The starting design is an 86-residue minibinder: MTPLELLKELYKEAGKDFIPEALIVTEKGGEVLSATPIFEIKGEKYSLNVSDDKEERLAVVGAFQYLMENDLTYEELEEAIEEIEQ

Its target is a bacterial ribonucleoside-diphosphate reductase, or one domain of it: MTRDRLPDTREAITFKTTIDGKRKVYLTVGFYPDGRIGEVFLKMDKQGKTSRGTLDCFAIAVSWLLQEGVDAREIVDKFKYQRFEPEGRTTDKEITEDGTERPMVVTSPIDWAMKKIEQILDRGKSG

A model of the two together, with the target as the first chain:
């Protein structure tokens, strides 16, 4: 299967969070016209050069997988709960099984990004 | 009232209760065609869609991105918007 690149005109959404009251993290998600996720970008404030390069490479690799047709939920399942700093309570919210809102707690910036992607995928499936 | 004026007024009134949450953009070749800031005020979600005027879209995107990246007073936001519009 050849890589399915995103078209010139596309929708993107940038999410922001703050982890542990200290580190700001931004996730940009780009969509195909049919609503499937086709690319991601990650940015974190106060990064050293290696940390910045690593996040950039991760985002490029995920985008490549998406464009090669890998199911976004498989990517989420693979990388959710990865643990490394910064971790902790975020300014994001999540809905519990009983329908209440609570602060989202994450184990890493990648865990946060995967949870945001999961929320997007779950919204595409009512119920 | 323009979308930028509305955003500024909401920020002025809400202060610390204004929580920027997300920014949706549609773009073509790096050019923004529409923009939708998403934010909360005291737990209620709001959005503003800006698609009709290129200068307004750029101003709203710039202002909202700056709000997402910084903790600002209203006066600091106004100064930042003036710099963007120059």
């Amino acid at each position: 299967m050849t890589r399915d690149r995103l078209p010139d005109t596309r929708e993107a959404i940038t999410f922001k969070t703050t982890i542990d009251g200290k580190r700001k993290v931004y996730l940009t998600v780009g969509f195909y016209p049919d609503g499937r996720i086709g690319e991601v970008f990650l940015k974190m404030d106060k990064q050293g050069k290696t940390s910045r390069g690593t996040l950039d490479c991760f985002a490029i690799a995920v985008s490549w997988l998406l464009q090669e047709g890998v199911d976004a939920r498989e990517i989420v399942d693979k990388f959710k709960y990865q643990r490394f700093e910064p971790e902790g309570r975020t300014t994001d919210k999540e809905i519990t099984e009983d329908g209440t809102e609570r602060p989202m707690v994450v184990t890493s910036p990648i865990d946060w990004a995967m949870k945001k992607i999961e929320q997007i995928l779950d919204r595409g499936k009512s119920g | 009232m323009t979308p930028l004026e509305l955003l500024k007024e909401l920020y002025k009134e809400a202060g610390k209760d204004f929580i920027p949450e997300a920014l949706i953009v549609t773009e073509k070749g790096g050019e923004v065609l529409s923009a939708t800031p998403i934010f909360e005020i005291k737990g209620e979600k709001y959005s503003l869609n800006v698609s009709d005027d290129k200068e307004e879209r750029l101003a709203v995107v710039g202002a909202f991105q700056y709000l997402m990246e910084n903790d600002l007073t209203y006066e600091e936001l106004e100064e930042a918007i003036e710099e963007i519009e120059q």

The binder's first strand pairs with a target strand, with L23, V25 and E27 making backbone hydrogen bonds to target T14, A12 and R10. From the binder's second helix, M68 rests against target T14 and K16, while E69 meets target Y26 and forms a salt bridge with target K43. All structures and outcomes here are predictions, with no measurements behind them.

Each design is compared with the parent sequence, the best so far, and its substitutions carry forward only if it comes out ahead.

## Design 1

What does E27→T + M68→W do? The predicted effect is negative. Binder E27 has a salt bridge to target R10 to lose, and tryptophan may crowd the methionine's site, but the variant cannot be placed reliably, so the cause stays open.

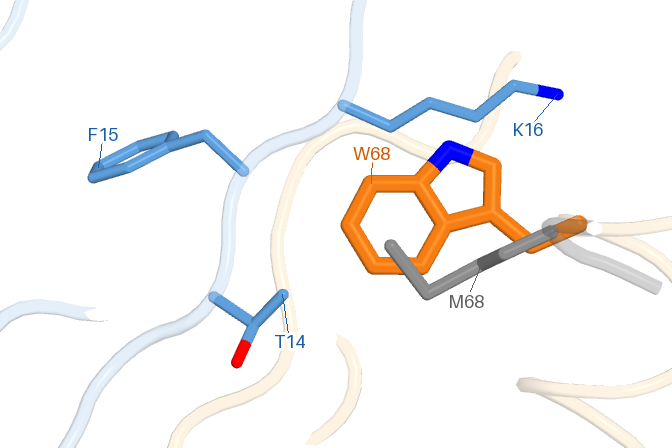
M68→W near target T14, F15 and K16, with the old side chain gray, the new one orange and target residues blue. Only one of the repeated predictions is pictured each time, with dashes for its possible hydrogen bonds; only those that persist from model to model count as bonds in the text.

## Design 2

How does the charge reversal E21→K fare? It comes out ahead in the prediction. The glutamate only grazes the target, whereas the lysine pairs its backbone with target K16 and hydrogen-bonds to the backbone of target T91. Longer strand pairing plausibly explains the gain, and K21 joins the parent sequence.

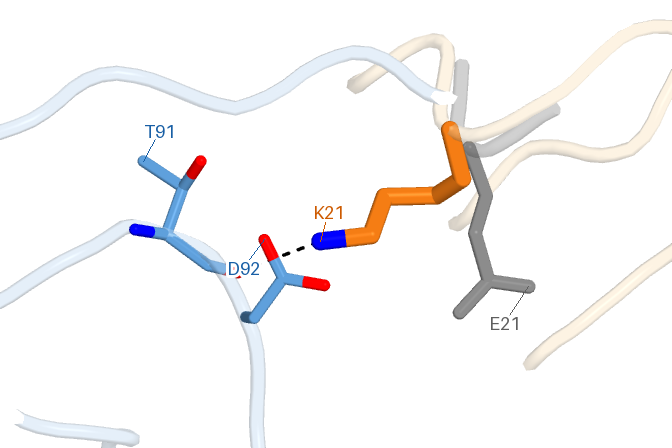
E21→K with target T91 and D92.

## Design 3

What follows from L23→M + E69→S? The predicted effect is strongly negative, and no dependable binding arrangement emerges. Serine cannot keep the salt bridge to target K43, and methionine might unsettle the strand opposite target T14, but their effects cannot be separated.

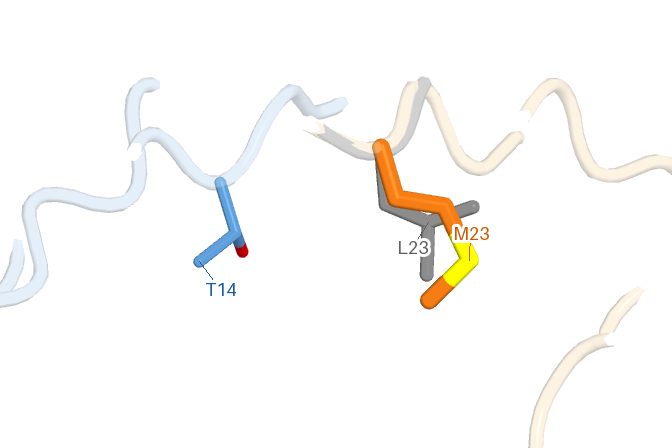
L23→M beside target T14.

## Design 4

Where does K21→R + L67→F + M68→Q land? It falls far behind in the prediction, with its placement uncertain. In the parent sequence, K21 and M68 both hydrogen-bond to target K16, so changing them together may disturb strand and helix at once.

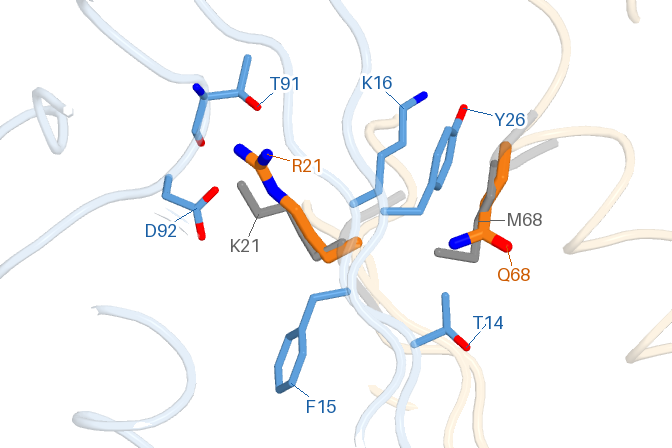
K21→R + M68→Q laid onto the parent's pose, with target T14, F15, K16, Y26, T91 and D92.

## Design 5

What happens with I24→R + E27→S? The predicted effect is positive. Arginine keeps the isoleucine's packing against target E11 and I13 and adds a salt bridge to E11. Serine gives up the salt bridge to target R10 but preserves the backbone pairing. The new charge pair is a plausible contributor, though not isolated, and both substitutions carry forward.

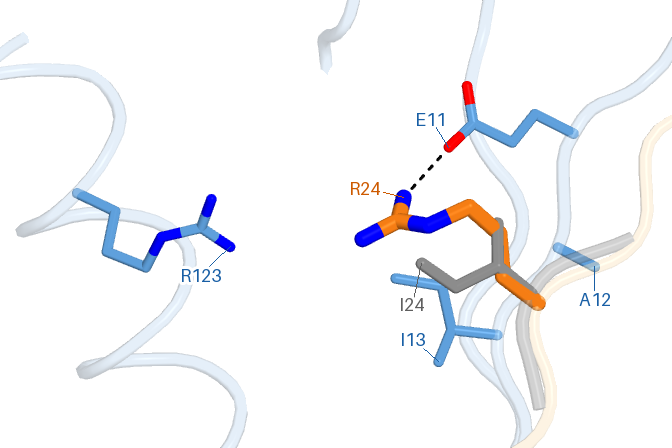
I24→R among target E11, A12, I13 and R123.

## Design 6

How does M68→R + E69→D compare? It comes out far behind in the prediction. Arginine lies against target K16 and Y26 but loses the methionine's backbone hydrogen bonds and its packing on target T14. The shorter aspartate hydrogen-bonds to target K24 and Y26 but no longer pairs with K43. Binder D71 also loses its salt bridge to target K24, suggesting that the whole patch is disturbed.

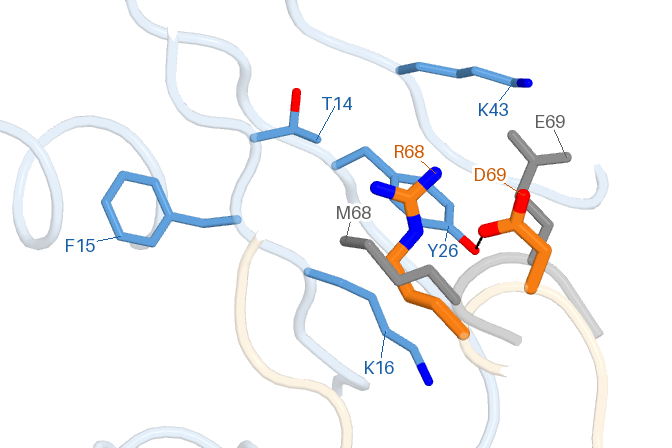
M68→R + E69→D with target T14, F15, K16, Y26 and K43.

## Design 7

What does D17→N change? The prediction is essentially level. Neither residue in this binder loop holds a lasting target contact, which may be why the charge matters little. D17 stays.

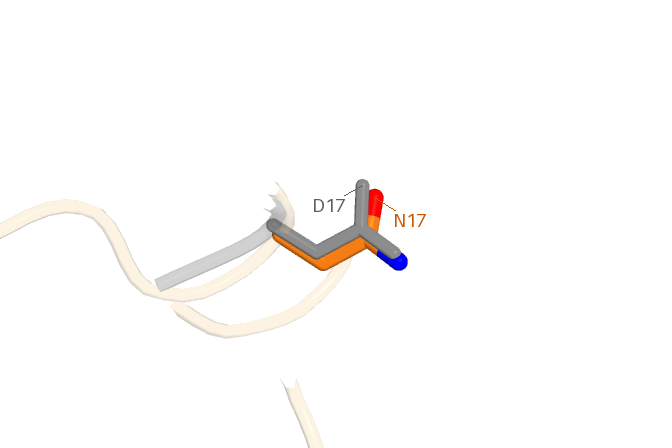
D17→N, with no target residue close enough to draw.

## Design 8

What comes of the reversal S27→E? The predicted effect is neutral. Both residues pair with target R10 through the backbone, and the earlier salt bridge does not return. S27 stays, and the tie points to binder R24 as the likely source of the gain in design 5.

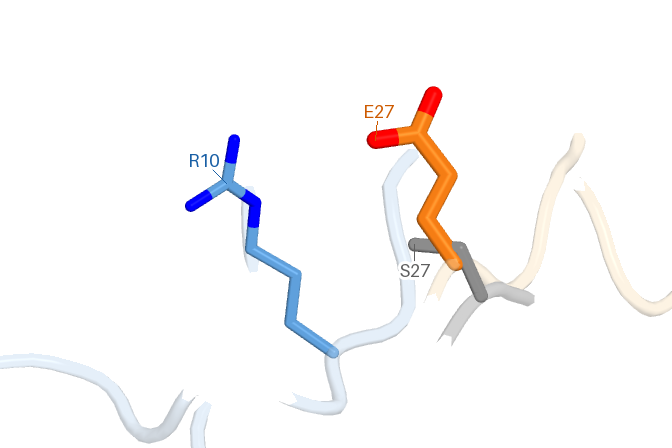
S27→E beside target R10.

## Design 9

How does R24→K + G29→L perform? The prediction puts it behind. Lysine retains the packing and the salt bridge to target E11, leucine packs against target D8 and pairs with its backbone, and binder A22 gains contact with target I13. These contacts do not explain the setback.

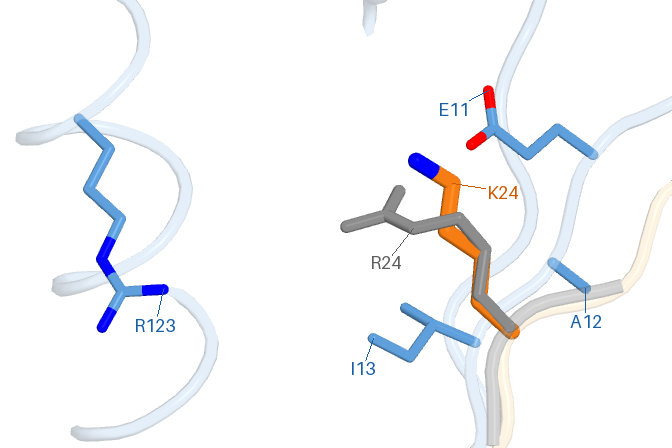
R24→K with target E11, A12, I13 and R123.

## Design 10

What is the result of K28→Q + L67→H + D71→I? The predicted effect is sharply negative, and the modelled complex is unreliable. Isoleucine cannot reproduce the aspartate's salt bridge to target K24, and glutamine may alter the lysine's packing on target T9, but no single substitution can be blamed.

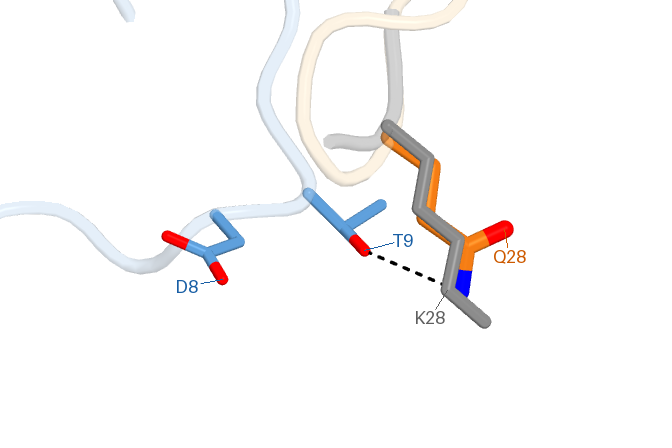
K28→Q near target D8 and T9.

## Design 11

What does L67→F do alone? It comes out behind in the prediction. Both side chains merely brush target K16, so the interface offers no explanation. The ring may fit poorly within the binder itself.

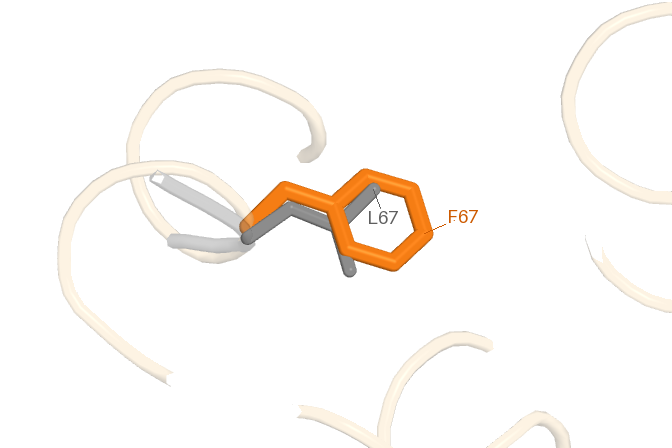
L67→F, with no target residue within drawing distance.

## Design 12

Where does G30→D + I81→V + E85→L leave the binder? Ahead in the prediction, so all three enter the parent sequence. Position 30 lies in a loop and the others in the third helix, and none steadily touches the target before or after. The contacts leave this gain unexplained.

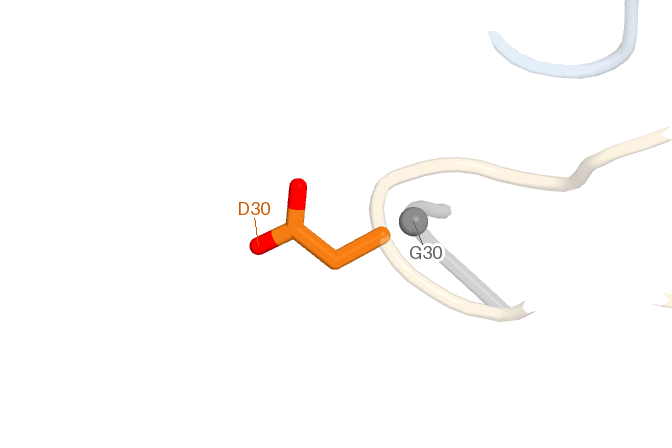
G30→D, with no target residue near enough to show.

## Design 13

How does L67→Y + D71→S turn out? Its predicted effect is negative. Tyrosine, like leucine, only skims target K16. Serine trades the salt bridge to target K24 for hydrogen bonds with K16 and K24, while binder T73 gains packing on target T18, G21 and K22. The lost charge pair, the aromatic ring or both may outweigh these additions.

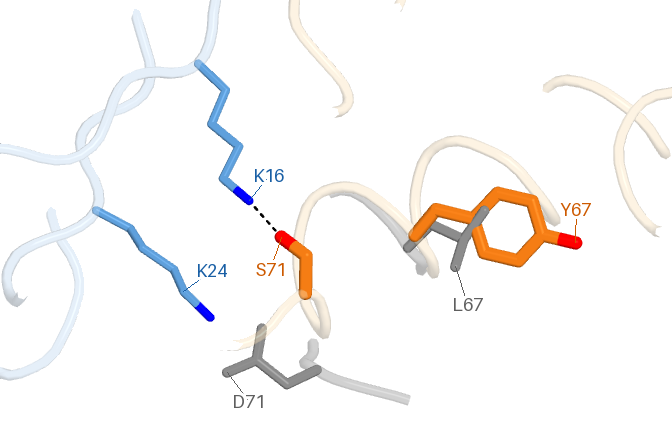
L67→Y + D71→S with target K16 and K24.

## Design 14

What about Y46→R + N70→D? The prediction is about even, and neither is kept. Binder position 46, on the third strand, makes no lasting target contact either way, and loop position 70 remains at the fringe of target K24 without forming a salt bridge.

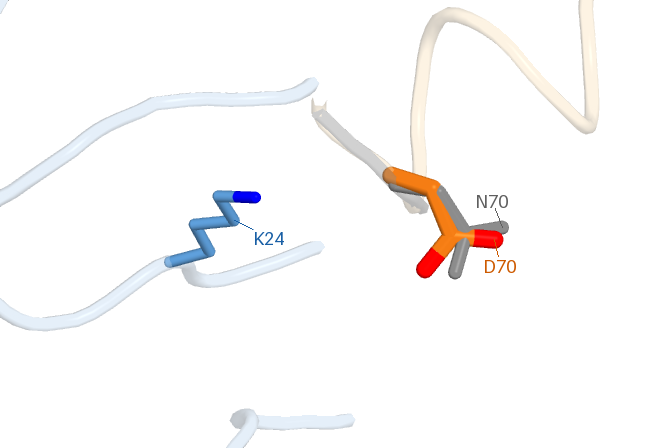
N70→D near target K24.

## Design 15

What does P37→L + V60→F + N70→D produce? A strongly negative predicted effect. Binder positions 37 and 60 stay off the interface, position 70 loses its faint contact with target K24, and binder A22 and M68 gain packing on target I13 and Y26. Such small shifts do not account for so large a drop.

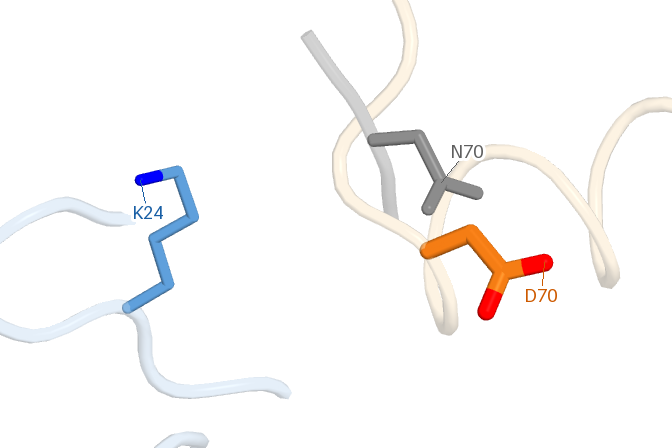
N70→D shown with target K24.

## Design 16

How does V60→F + E69→Y fare? It comes out ahead in the prediction, and both are kept. Tyrosine packs against target Y26 and K43 in place of the glutamate's packing and salt bridge, while F60 stays off the interface. Binder A22 gains packing on target I13, although G29 loses its hydrogen bonding to target D8 and M68 its packing on target K16. The tyrosine ring may suit its aromatic neighbour and the lysine's hydrocarbon stem, but it is not tested alone. Since F60 is tolerated here and D70 in design 14, P37→L becomes the main suspect in design 15.

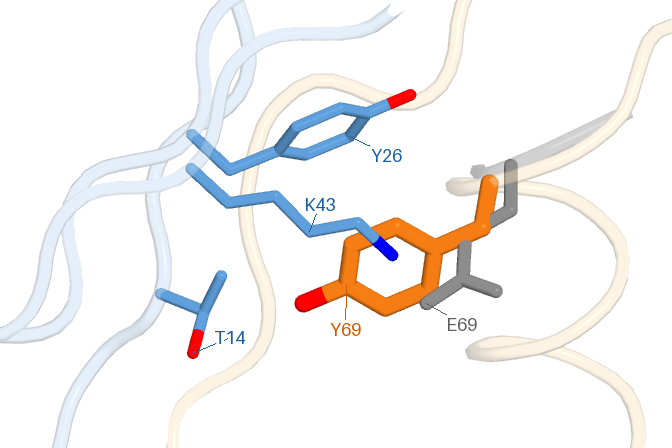
E69→Y with target T14, Y26 and K43.

## What the target wants

Design 16 is the best overall, far ahead of the start in the prediction and with a confidently modelled interface: MTPLELLKELYKEAGKDFIPKALRVTSKGDEVLSATPIFEIKGEKYSLNVSDDKEERLAFVGAFQYLMYNDLTYEELEEAVEEILQ

It carries E21→K + I24→R + E27→S + G30→D + V60→F + E69→Y + I81→V + E85→L.

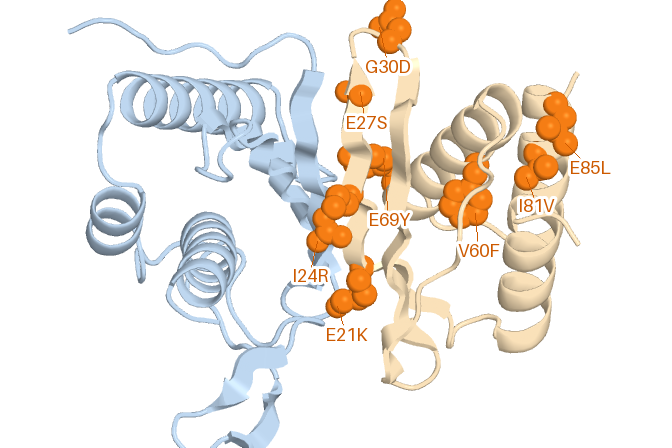
The final complex, with the target pale blue, the binder pale orange and side chains that differ from the start as orange spheres.

The predictions favor a binder strand whose positions 21, 23, 25 and 27 pair with the backbone of target K16, T14, A12 and R10. Along it, they favor lysine at 21 to reach target T91 and arginine at 24 to combine packing with a salt bridge to target E11. A small alanine at 22 rests on target I13 and F15, and either serine or glutamate serves at 27.

Beside the strand, they favor methionine at binder position 68 against target T14, tyrosine at 69 against target Y26 and K43, and aspartate at 71 opposite target K24.

The predictions argue against a ring at binder position 67, most directly phenylalanine. Designs that replace M68, D71, L23 or P37, shorten residue 69, or combine R24→K with G29→L also fall behind, although each of those warnings rests on several substitutions made together.